# Antibody replacements against UPF0223 protein FD02_GL001013

The target is UPF0223 protein FD02_GL001013 from Lactobacillales.

Target sequence: MKPNYQYPLEPDWSTADMVAVTTFYSLVEDAYEKGVDRDNFLAAYRAFKQVVPDQMTEKRLGREFEQVSGYSLYHVVKAARAGAGQRIRLGGVRHD

Starting antibody Fv, numbered sequentially along each chain: VH: EVQLVQSGAEVKKPGESLKISCKGSGYINLDDATGWVRQMPGKGLEWMGLIIMLVNLKEYSPSFQGQVTISADKSITTAYLQWSSLKASDTAMYYCARRDDDVDHGYASWGQGTLVTVSS VL: DIVMTQTPLSSPVTLGQPASISCRSSQSLVNTLGIQGLSWLQQRPGQPPRLLIYEASNRFSGVPDRFSGSGAGTDFTLKISRVEAEDVGVYYCMQMDKGPYTFGGGTKVEIK

Structure prediction before any mutation:
């Protein structure tokens, strides 16, 4: 499934904005596939929020990303914000 | 206002199992963590671990990994702390605690504590 | 693990006089968002802990203004400007920056 899907992107974004967003999506994937460093993930999320400050837009992109990837950016963000661990790995933890 | 109500005091013998509870009432945000804290008699506070009910994510302090099980029932906003085989050294007060929506990086709400006494 | 070193262990204080409690972390508590995950808790005799200060210097709702927190990075201070009888208890610093979350050893404040 993963190799053939496209990230949800807006054509109006600058090159720097697209890099910030695609970097963030790749770290969401890493959280499920191989684990991600919590500090790196939070830094990437901060950069993503500079591009997508509106919560409704973030939720829409999250739904679109989950449809193509099977991964929930929302769950990874919540694990990073509320958890205590240095590494986030959701692939070994079942989610609803 | 969030309130955390813990199950009552327990007196147990070594080798027995035990599951204590922490029920939240009021506004409970399932995506915030509920933590467990141990206080041995006359000693300070020790963080045991946490659960994020929304995603069923469990994290344990290395000192407690494999010693206890943290779980939850999110339909009734209740967290649990469980031992399969109690030891006398498990005698302690056990608190649950939660973040509040308005407080980052602090346990704003604390349960009243559950005293667990394990003696032969 | 982040080690939290708290001093003094005991602080006997005359009513109405100030008290000052120090907490030092083994590494910086500033996270990637610039927030310091340091809180101060009060535990009165026979009671559960109670949050006083979060994020190093923010007073929690309902906490008297005689309590203040300061410091940054690795060095933090809780001050009680005028100690009252109800302030007797044990005070803990706690870091929630990186797991496992850790506490200082506690400082007993008592009236002499």
């Amino acid at each position: 499934m993963k190799p053939n899907y496209q990230y949800p992107l807006e054509p109006d974004w600058s090159t720097a904005d697209m890099v910030a967003v695609t970097t963030f999506y790749s770290l969401v994937e890493d959280a499920y596939e191989k684990g991600v460093d919590r500090d790196n993930f939070l830094a990437a999320y901060r950069a993503f929020k500079q591009v997508v400050p509106d919560q409704m837009t973030e939720k829409r992109l999250g739904r679109e990303f989950e449809q193509v990837s099977g991964y929930s950016l929302y769950h990874v963000v919540k694990a990073a914000r509320a958890g205590a661990g240095q590494r986030i790995r959701l692939g070994g933890v079942r989610h609803d | 206002e969030v309130q955390l109500v813990q199950s009552g005091a327990e007196v147990k013998k070594p080798g027995e199992s035990l599951k204590i509870s922490c029920k939240g009432s009021g506004y409970i945000n399932l995506d915030d963590a509920t933590g467990w804290v141990r206080q041995m008699p006359g000693k300070g506070l020790e963080w045991m671990g946490l659960i994020i009910m929304l995603v069923n994510l469990k994290e344990y302090s290395p000192s407690f990994q494999g010693q206890v099980t943290i779980s939850a029932d999110k339909s009734i906003t209740t967290a649990y702390l469980q031992w399969s085989s109690l030891k006398a050294s498990d005698t302690a007060m056990y608190y649950c605690a939660r973040r509040d929506d308005d407080v980052d990086h602090g346990y704003a709400s604390w349960g009243q504590g559950t005293l667990v006494t394990v003696s032969s | 693990d982040i080690v939290m070193t708290q001093t003094p262990l005991s602080s006997p204080v005359t009513l109405g006089q100030p008290a000052s409690i120090s907490c030092r972390s083994s590494q910086s508590l500033v996270n990637t968002l610039g927030i310091q995950g340091l809180s101060w808790l009060q535990q009165r005799p026979g009671q559960p802990p109670r949050l006083l200060i979060y994020e190093a210097s923010n007073r929690f709702s309902g906490v008297p203004d005689r309590f203040s927190g300061s410091g940054a990075g690795t060095d933090f201070t809780l001050k009680i400007s005028r100690v009252e009888a109800e302030d007797v208890g044990v005070y803990y610093c706690m870091q929630m920056d990186k797991g496992p979350y850790t506490f200082g050893g506690g400082t007993k404040v008592e009236i002499k």

Every structure and binding outcome described here is a computed prediction, not a measurement.

## Heavy Arg99Thr/light Tyr101Phe

Heavy Arg99 hydrogen-bonds to the backbone of target Arg81, while light Tyr101 bonds to that of target Gly83 and rests on Ala84. What happens when both bonding groups go?

The modelled interaction gets much stronger, and this mutant becomes the running best. Heavy Thr99 grazes target Ala82, light Phe101 stays against target Ala84, and heavy Asp104 gains a salt bridge to target Lys78. Removing a positive charge may suit this basic patch, though neither replacement is tested alone.

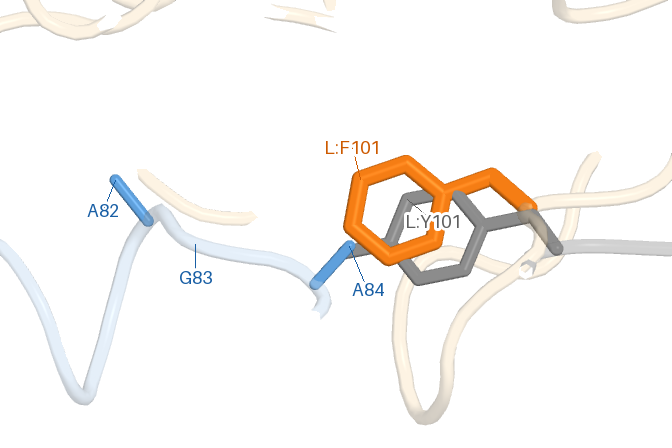
Light Tyr101Phe near target Gly83 and Ala84, with the old side chain gray, the new one orange and target residues blue. Here and below, any dashes link polar atoms that lie close in one sampled model; the text counts only contacts that most of the models share.

## Heavy Leu50Tyr/Asp104Pro

Heavy Leu50 lies against target Gly83, and heavy Asp104 forms salt bridges with target Lys78 and Arg81. How do tyrosine and proline compare?

They make the modelled interaction much weaker. Heavy Pro104 touches target Arg81 but cannot pair with its charge. Heavy Tyr50 bonds to the backbone of target Ala84, while heavy Glu59 loses its bonds to that loop. The losses probably outweigh the new contacts.

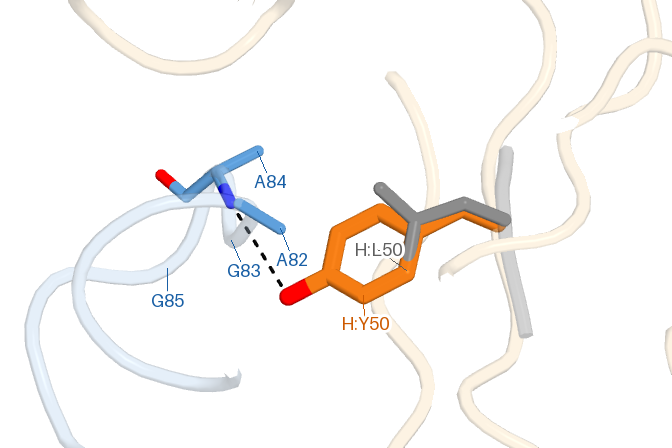
Heavy Leu50Tyr beside target Gly83, Ala84 and Gly85.

## Heavy Asp32Gln/Glu59Ser

Heavy Asp32 pairs with target Lys78, and heavy Glu59 bonds to the backbone of target Ala84 and Gly85. What if both acids become neutral?

The modelled interaction weakens sharply, and the antibody cannot be placed reliably. Losing two polar anchors is a plausible cause, but there are no dependable contacts to inspect.

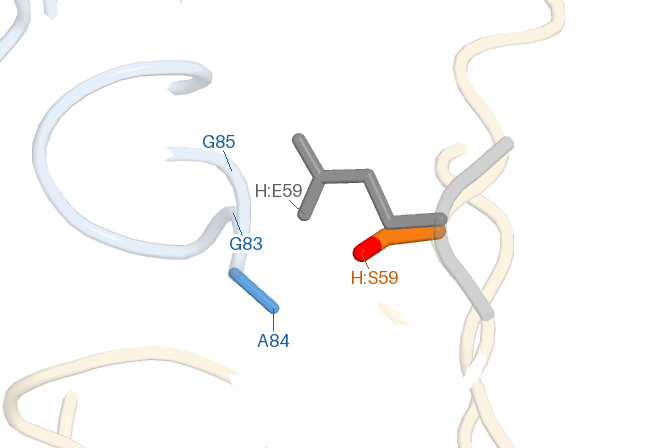
Heavy Glu59Ser with target Gly83, Ala84 and Gly85.

## Light Thr32Ile/Asp97Val

Light Thr32 hydrogen-bonds to target Asp39 and touches Leu42 and Ala43. Its backbone bonds to target Arg46, as light Asp97's does to target Arg38. What do nonpolar replacements do?

The modelled interaction is essentially unchanged, and the running best stays. Both backbone bonds survive, which may explain the tolerance. Light Ile32 lies against target Asp39, which loses its salt bridge to light Lys98.

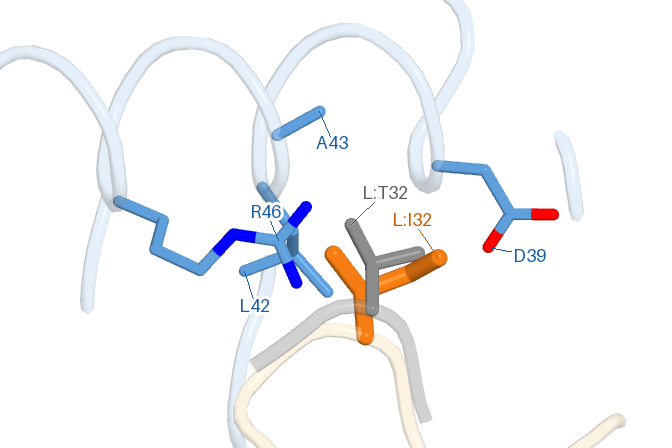
Light Thr32Ile among target Asp39, Leu42, Ala43 and Arg46.

## Heavy Asp104Phe/light Asn31Tyr

Heavy Asp104 bridges target Lys78 and Arg81, whereas light Asn31 only brushes target Leu42. How do two aromatic rings fare?

The result is a far weaker modelled interaction. Heavy Phe104 touches both basic residues without balancing their charge, a likely cost. The backbone bond to target Arg46 also shifts from light Thr32 to light Tyr31.

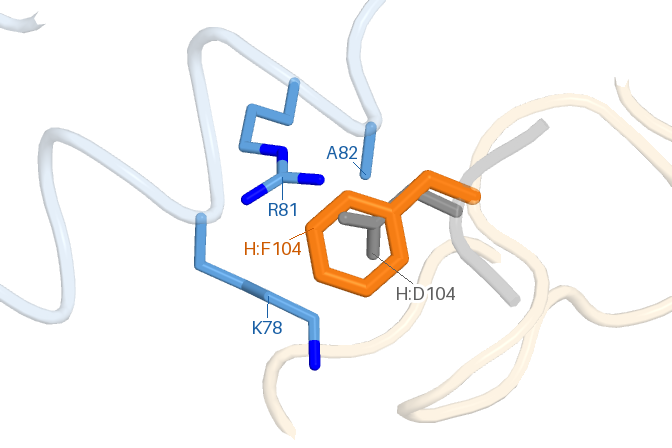
Heavy Asp104Phe beside target Lys78 and Arg81.

## Heavy Leu54Phe/light Gly37Ala

Heavy Leu54 rests on target His75, and light Gly37 has no consistent target contact. What comes of enlarging both?

The modelled interaction gets stronger, and both replacements are carried forward. Heavy Phe54 still meets target His75, now joined by heavy Val55, while light Ala37 makes no lasting contact. Closer packing or an indirect effect on loop shape could be responsible.

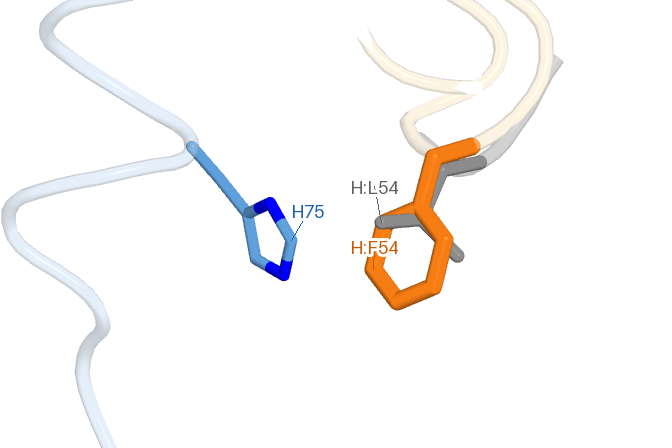
Heavy Leu54Phe next to target His75.

## Heavy Phe54Gln/light Asp97Trp

Heavy Phe54 contacts target His75, while light Asp97 holds target Arg38 through its backbone. What if one position loses its aromatic side chain and the other gains one?

A stronger modelled interaction makes this the running best. Heavy Gln54 retains the histidine contact. Light Trp97 keeps the backbone bond and spreads across target Arg38, Asp39 and Leu42, and light Leu33 reaches target Tyr45. Broader coverage of this helix probably helps, although the glutamine may contribute.

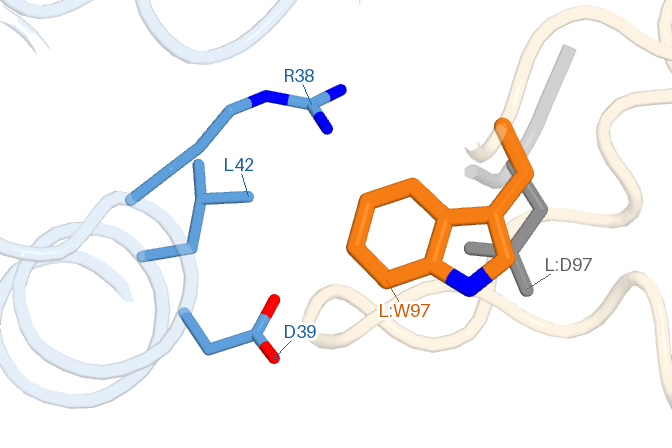
Light Asp97Trp beside target Arg38, Asp39 and Leu42.

## Heavy Asp101Glu/light Leu33Asn

Heavy Asp101 scarcely reaches target Lys78, while light Leu33 nestles among target Leu42, Tyr45, Arg46 and Arg81. How do a longer acid and an amide perform?

The modelled interaction gets weaker. Heavy Glu101 remains peripheral, and light Asn33 trades the leucine's packing for a hydrogen bond to the backbone of target Leu42. That site appears to prefer nonpolar bulk.

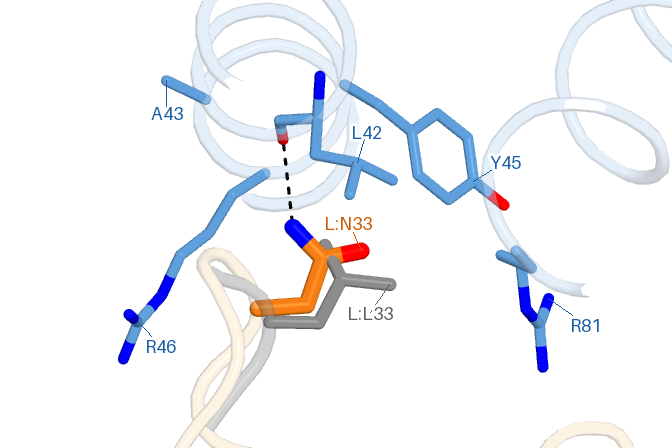
Light Leu33Asn among target Leu42, Tyr45, Arg46 and Arg81.

## Heavy Leu50Lys/Asp104Glu

Heavy Leu50 touches target Gly83, and heavy Asp104 pairs with target Lys78 and Arg81. What follows from charging the first and lengthening the second?

This mutant weakens the modelled interaction. Both new residues keep the same partners, so the contacts do not explain the decline.

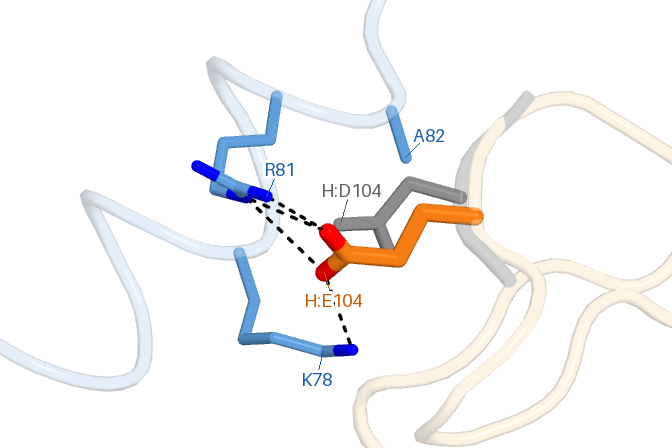
Heavy Asp104Glu near target Lys78 and Arg81.

## Light Trp97Met/Gly99Leu

Light Trp97 covers target Arg38, Asp39 and Leu42, and light Gly99 bonds backbone to backbone with target Ala84. What do methionine and leucine bring?

The modelled interaction becomes much weaker. Light Met97 only skims target Arg38. Light Leu99 lies along target Gly83 to Gly85 but lacks the backbone bond, perhaps because its side chain prevents a close approach.

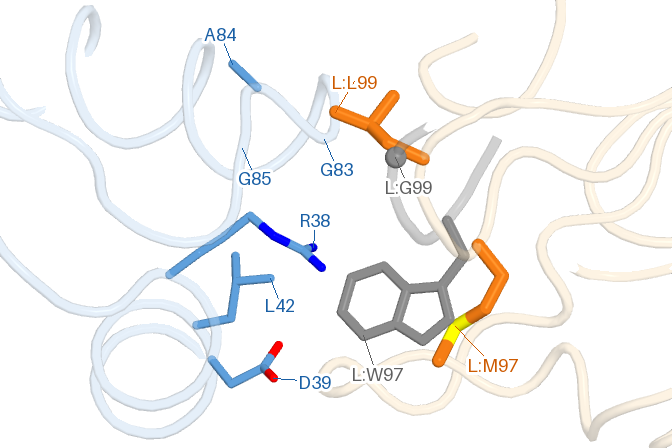
Light Trp97Met/Gly99Leu with target Arg38, Asp39, Leu42 and Gly83 to Gly85.

## Heavy Asp32Glu/light Trp97Val

Heavy Asp32 forms a salt bridge with target Lys78, while light Trp97 lies across the helix at target Arg38. What if the first grows and the second shrinks?

The modelled interaction loses strength. Heavy Glu32 preserves the bridge and light Val97 the backbone bond, but the tryptophan's packing disappears, and light Leu33 loses target Tyr45 and Arg46. Valine seems too small to provide the same coverage.

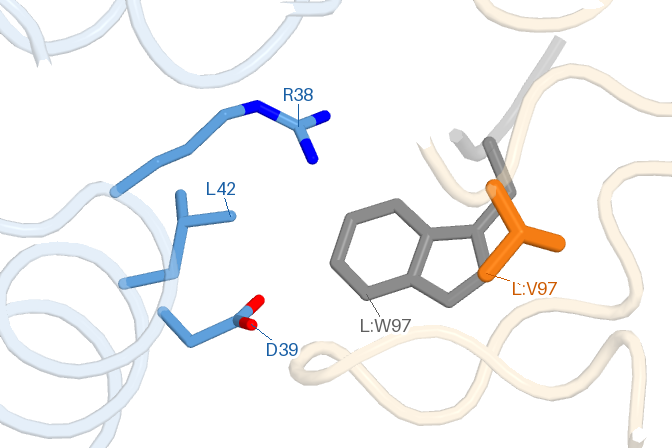
Light Trp97Val near target Arg38, Asp39 and Leu42.

## Heavy Asp31Thr/Leu57Lys

Heavy Asp31 sits against target Tyr74, His75 and Lys78, hydrogen-bonding to the histidine. Heavy Leu57 grazes target Ala79 and Arg89. How do threonine and lysine fare?

They leave the modelled interaction far weaker. Heavy Thr31 loses the histidine contact, and heavy Lys57 lies loosely near target Arg87 and Arg89. Removing an acid and adding a base probably both clash with this surface's positive charge.

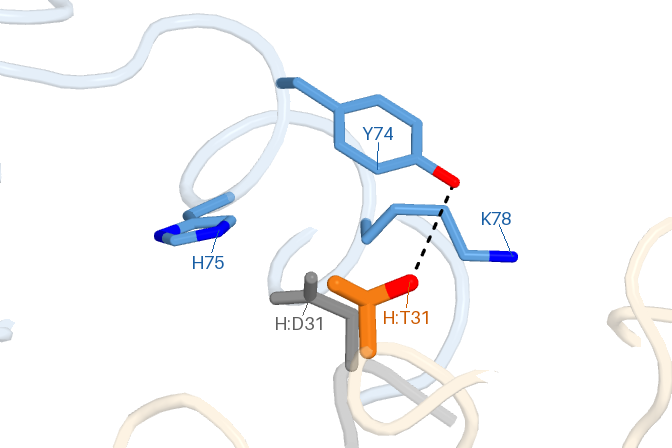
Heavy Asp31Thr beside target Tyr74, His75 and Lys78.

## Heavy Asp32Asn/light Phe101Pro

Heavy Asp32 pairs with target Lys78, and light Phe101 rests on target Ala84. What is the effect of an amide and a proline?

The modelled interaction weakens greatly. Heavy Asn32 offers only a hydrogen bond in place of the salt bridge. Light Pro101 still touches target Ala84, but light Gly99 loses its backbone bond there, suggesting that proline distorts the binder's loop.

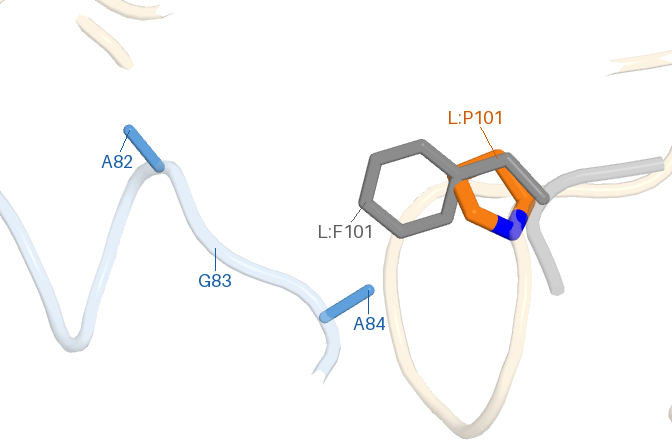
Light Phe101Pro near target Ala82, Gly83 and Ala84.

## Heavy Asp32Glu/light Gly99Leu

Heavy Asp32 engages target Lys78, and light Gly99 bonds to the backbone of target Ala84. How do these previously seen replacements behave together?

The modelled interaction is much weaker, with no trustworthy arrangement of the complex. Both mutants containing light Leu99 fall steeply, which suggests a need for glycine without isolating it.

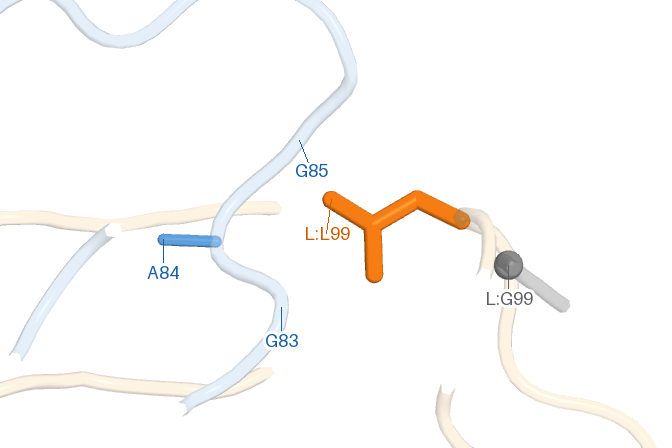
Light Gly99Leu with target Gly83, Ala84 and Gly85.

## Heavy Asp31Tyr/light Lys98Ala

Heavy Asp31 bonds to target His75 and touches Tyr74 and Lys78, while light Lys98 pairs with target Asp39. What happens without these two binder charges?

A much weaker modelled interaction follows. Heavy Tyr31 touches target His75 without bonding, heavy Gln54 and Val55 lose that histidine, and light Ala98 forms no salt bridge. Since the bridge also vanishes in light Thr32Ile/Asp97Val with little net effect, disruption around the histidine is the likelier cause.

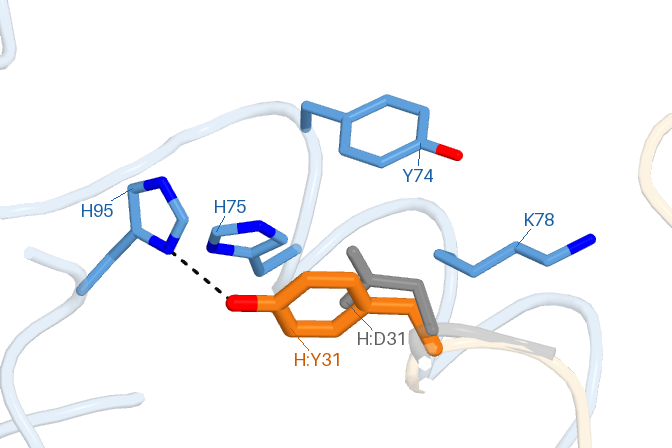
Heavy Asp31Tyr among target Tyr74, His75 and Lys78.

## Heavy Ile52Tyr/light Leu33Asn

Heavy Ile52 meets target Ala79, and light Leu33 sits among target Leu42, Tyr45, Arg46 and Arg81. What do tyrosine and asparagine do here?

The modelled interaction gets far weaker, and the antibody's placement is uncertain. The decline exceeds that of the other light Asn33 mutant, so heavy Tyr52 may add crowding near target Ala79.

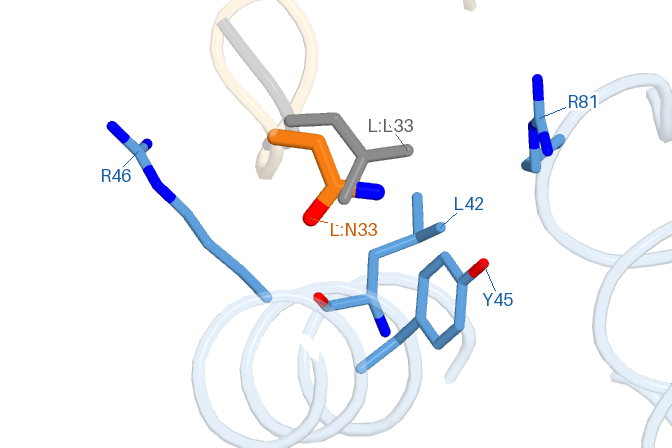
Light Leu33Asn with target Leu42, Tyr45, Arg46 and Arg81.

## Heavy Leu54Gln/Arg99Thr with light Gly37Ala/Asp97Trp/Tyr101Phe

These replacements define the best design overall, whose modelled interaction is much stronger than the starting antibody's and whose interface is confidently predicted.

Its sequence: VH: EVQLVQSGAEVKKPGESLKISCKGSGYINLDDATGWVRQMPGKGLEWMGLIIMQVNLKEYSPSFQGQVTISADKSITTAYLQWSSLKASDTAMYYCARTDDDVDHGYASWGQGTLVTVSS VL: DIVMTQTPLSSPVTLGQPASISCRSSQSLVNTLGIQALSWLQQRPGQPPRLLIYEASNRFSGVPDRFSGSGAGTDFTLKISRVEAEDVGVYYCMQMWKGPFTFGGGTKVEIK

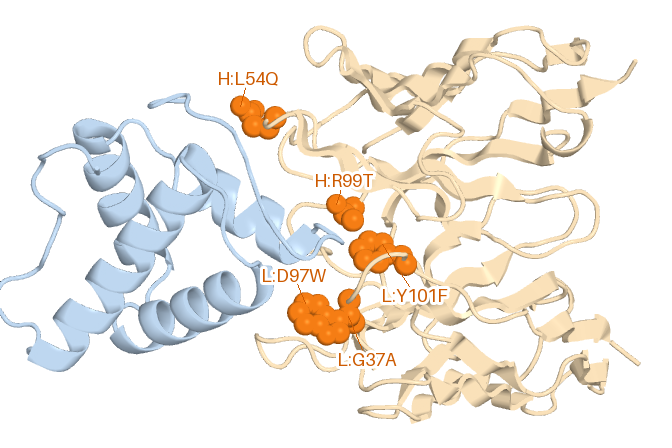
The whole final complex, with the target pale blue, the binder pale orange and side chains that differ from the start as orange spheres.

The predictions favor short acids facing the target's basic helix: heavy Asp31 at target His75, heavy Asp32 at target Lys78, and heavy Asp104 between target Lys78 and Arg81, with neutral heavy Thr99 nearby. Along target Arg38 to Arg46, they favor broad hydrophobic coverage from light Trp97 and Leu33. At the target's Gly83 to Gly85 loop, they favor hydrogen bonds from heavy Glu59 and light Gly99, flanked by nonpolar heavy Leu50 and light Phe101.

Because replacements come in pairs, each preference is an inference. The predictions argue against neutralizing those acids, adding lysine at heavy 50 or 57, placing tyrosine at heavy 50 or 52, shrinking light Trp97, making light Leu33 polar, or introducing bulk at light 99 or proline at light 101.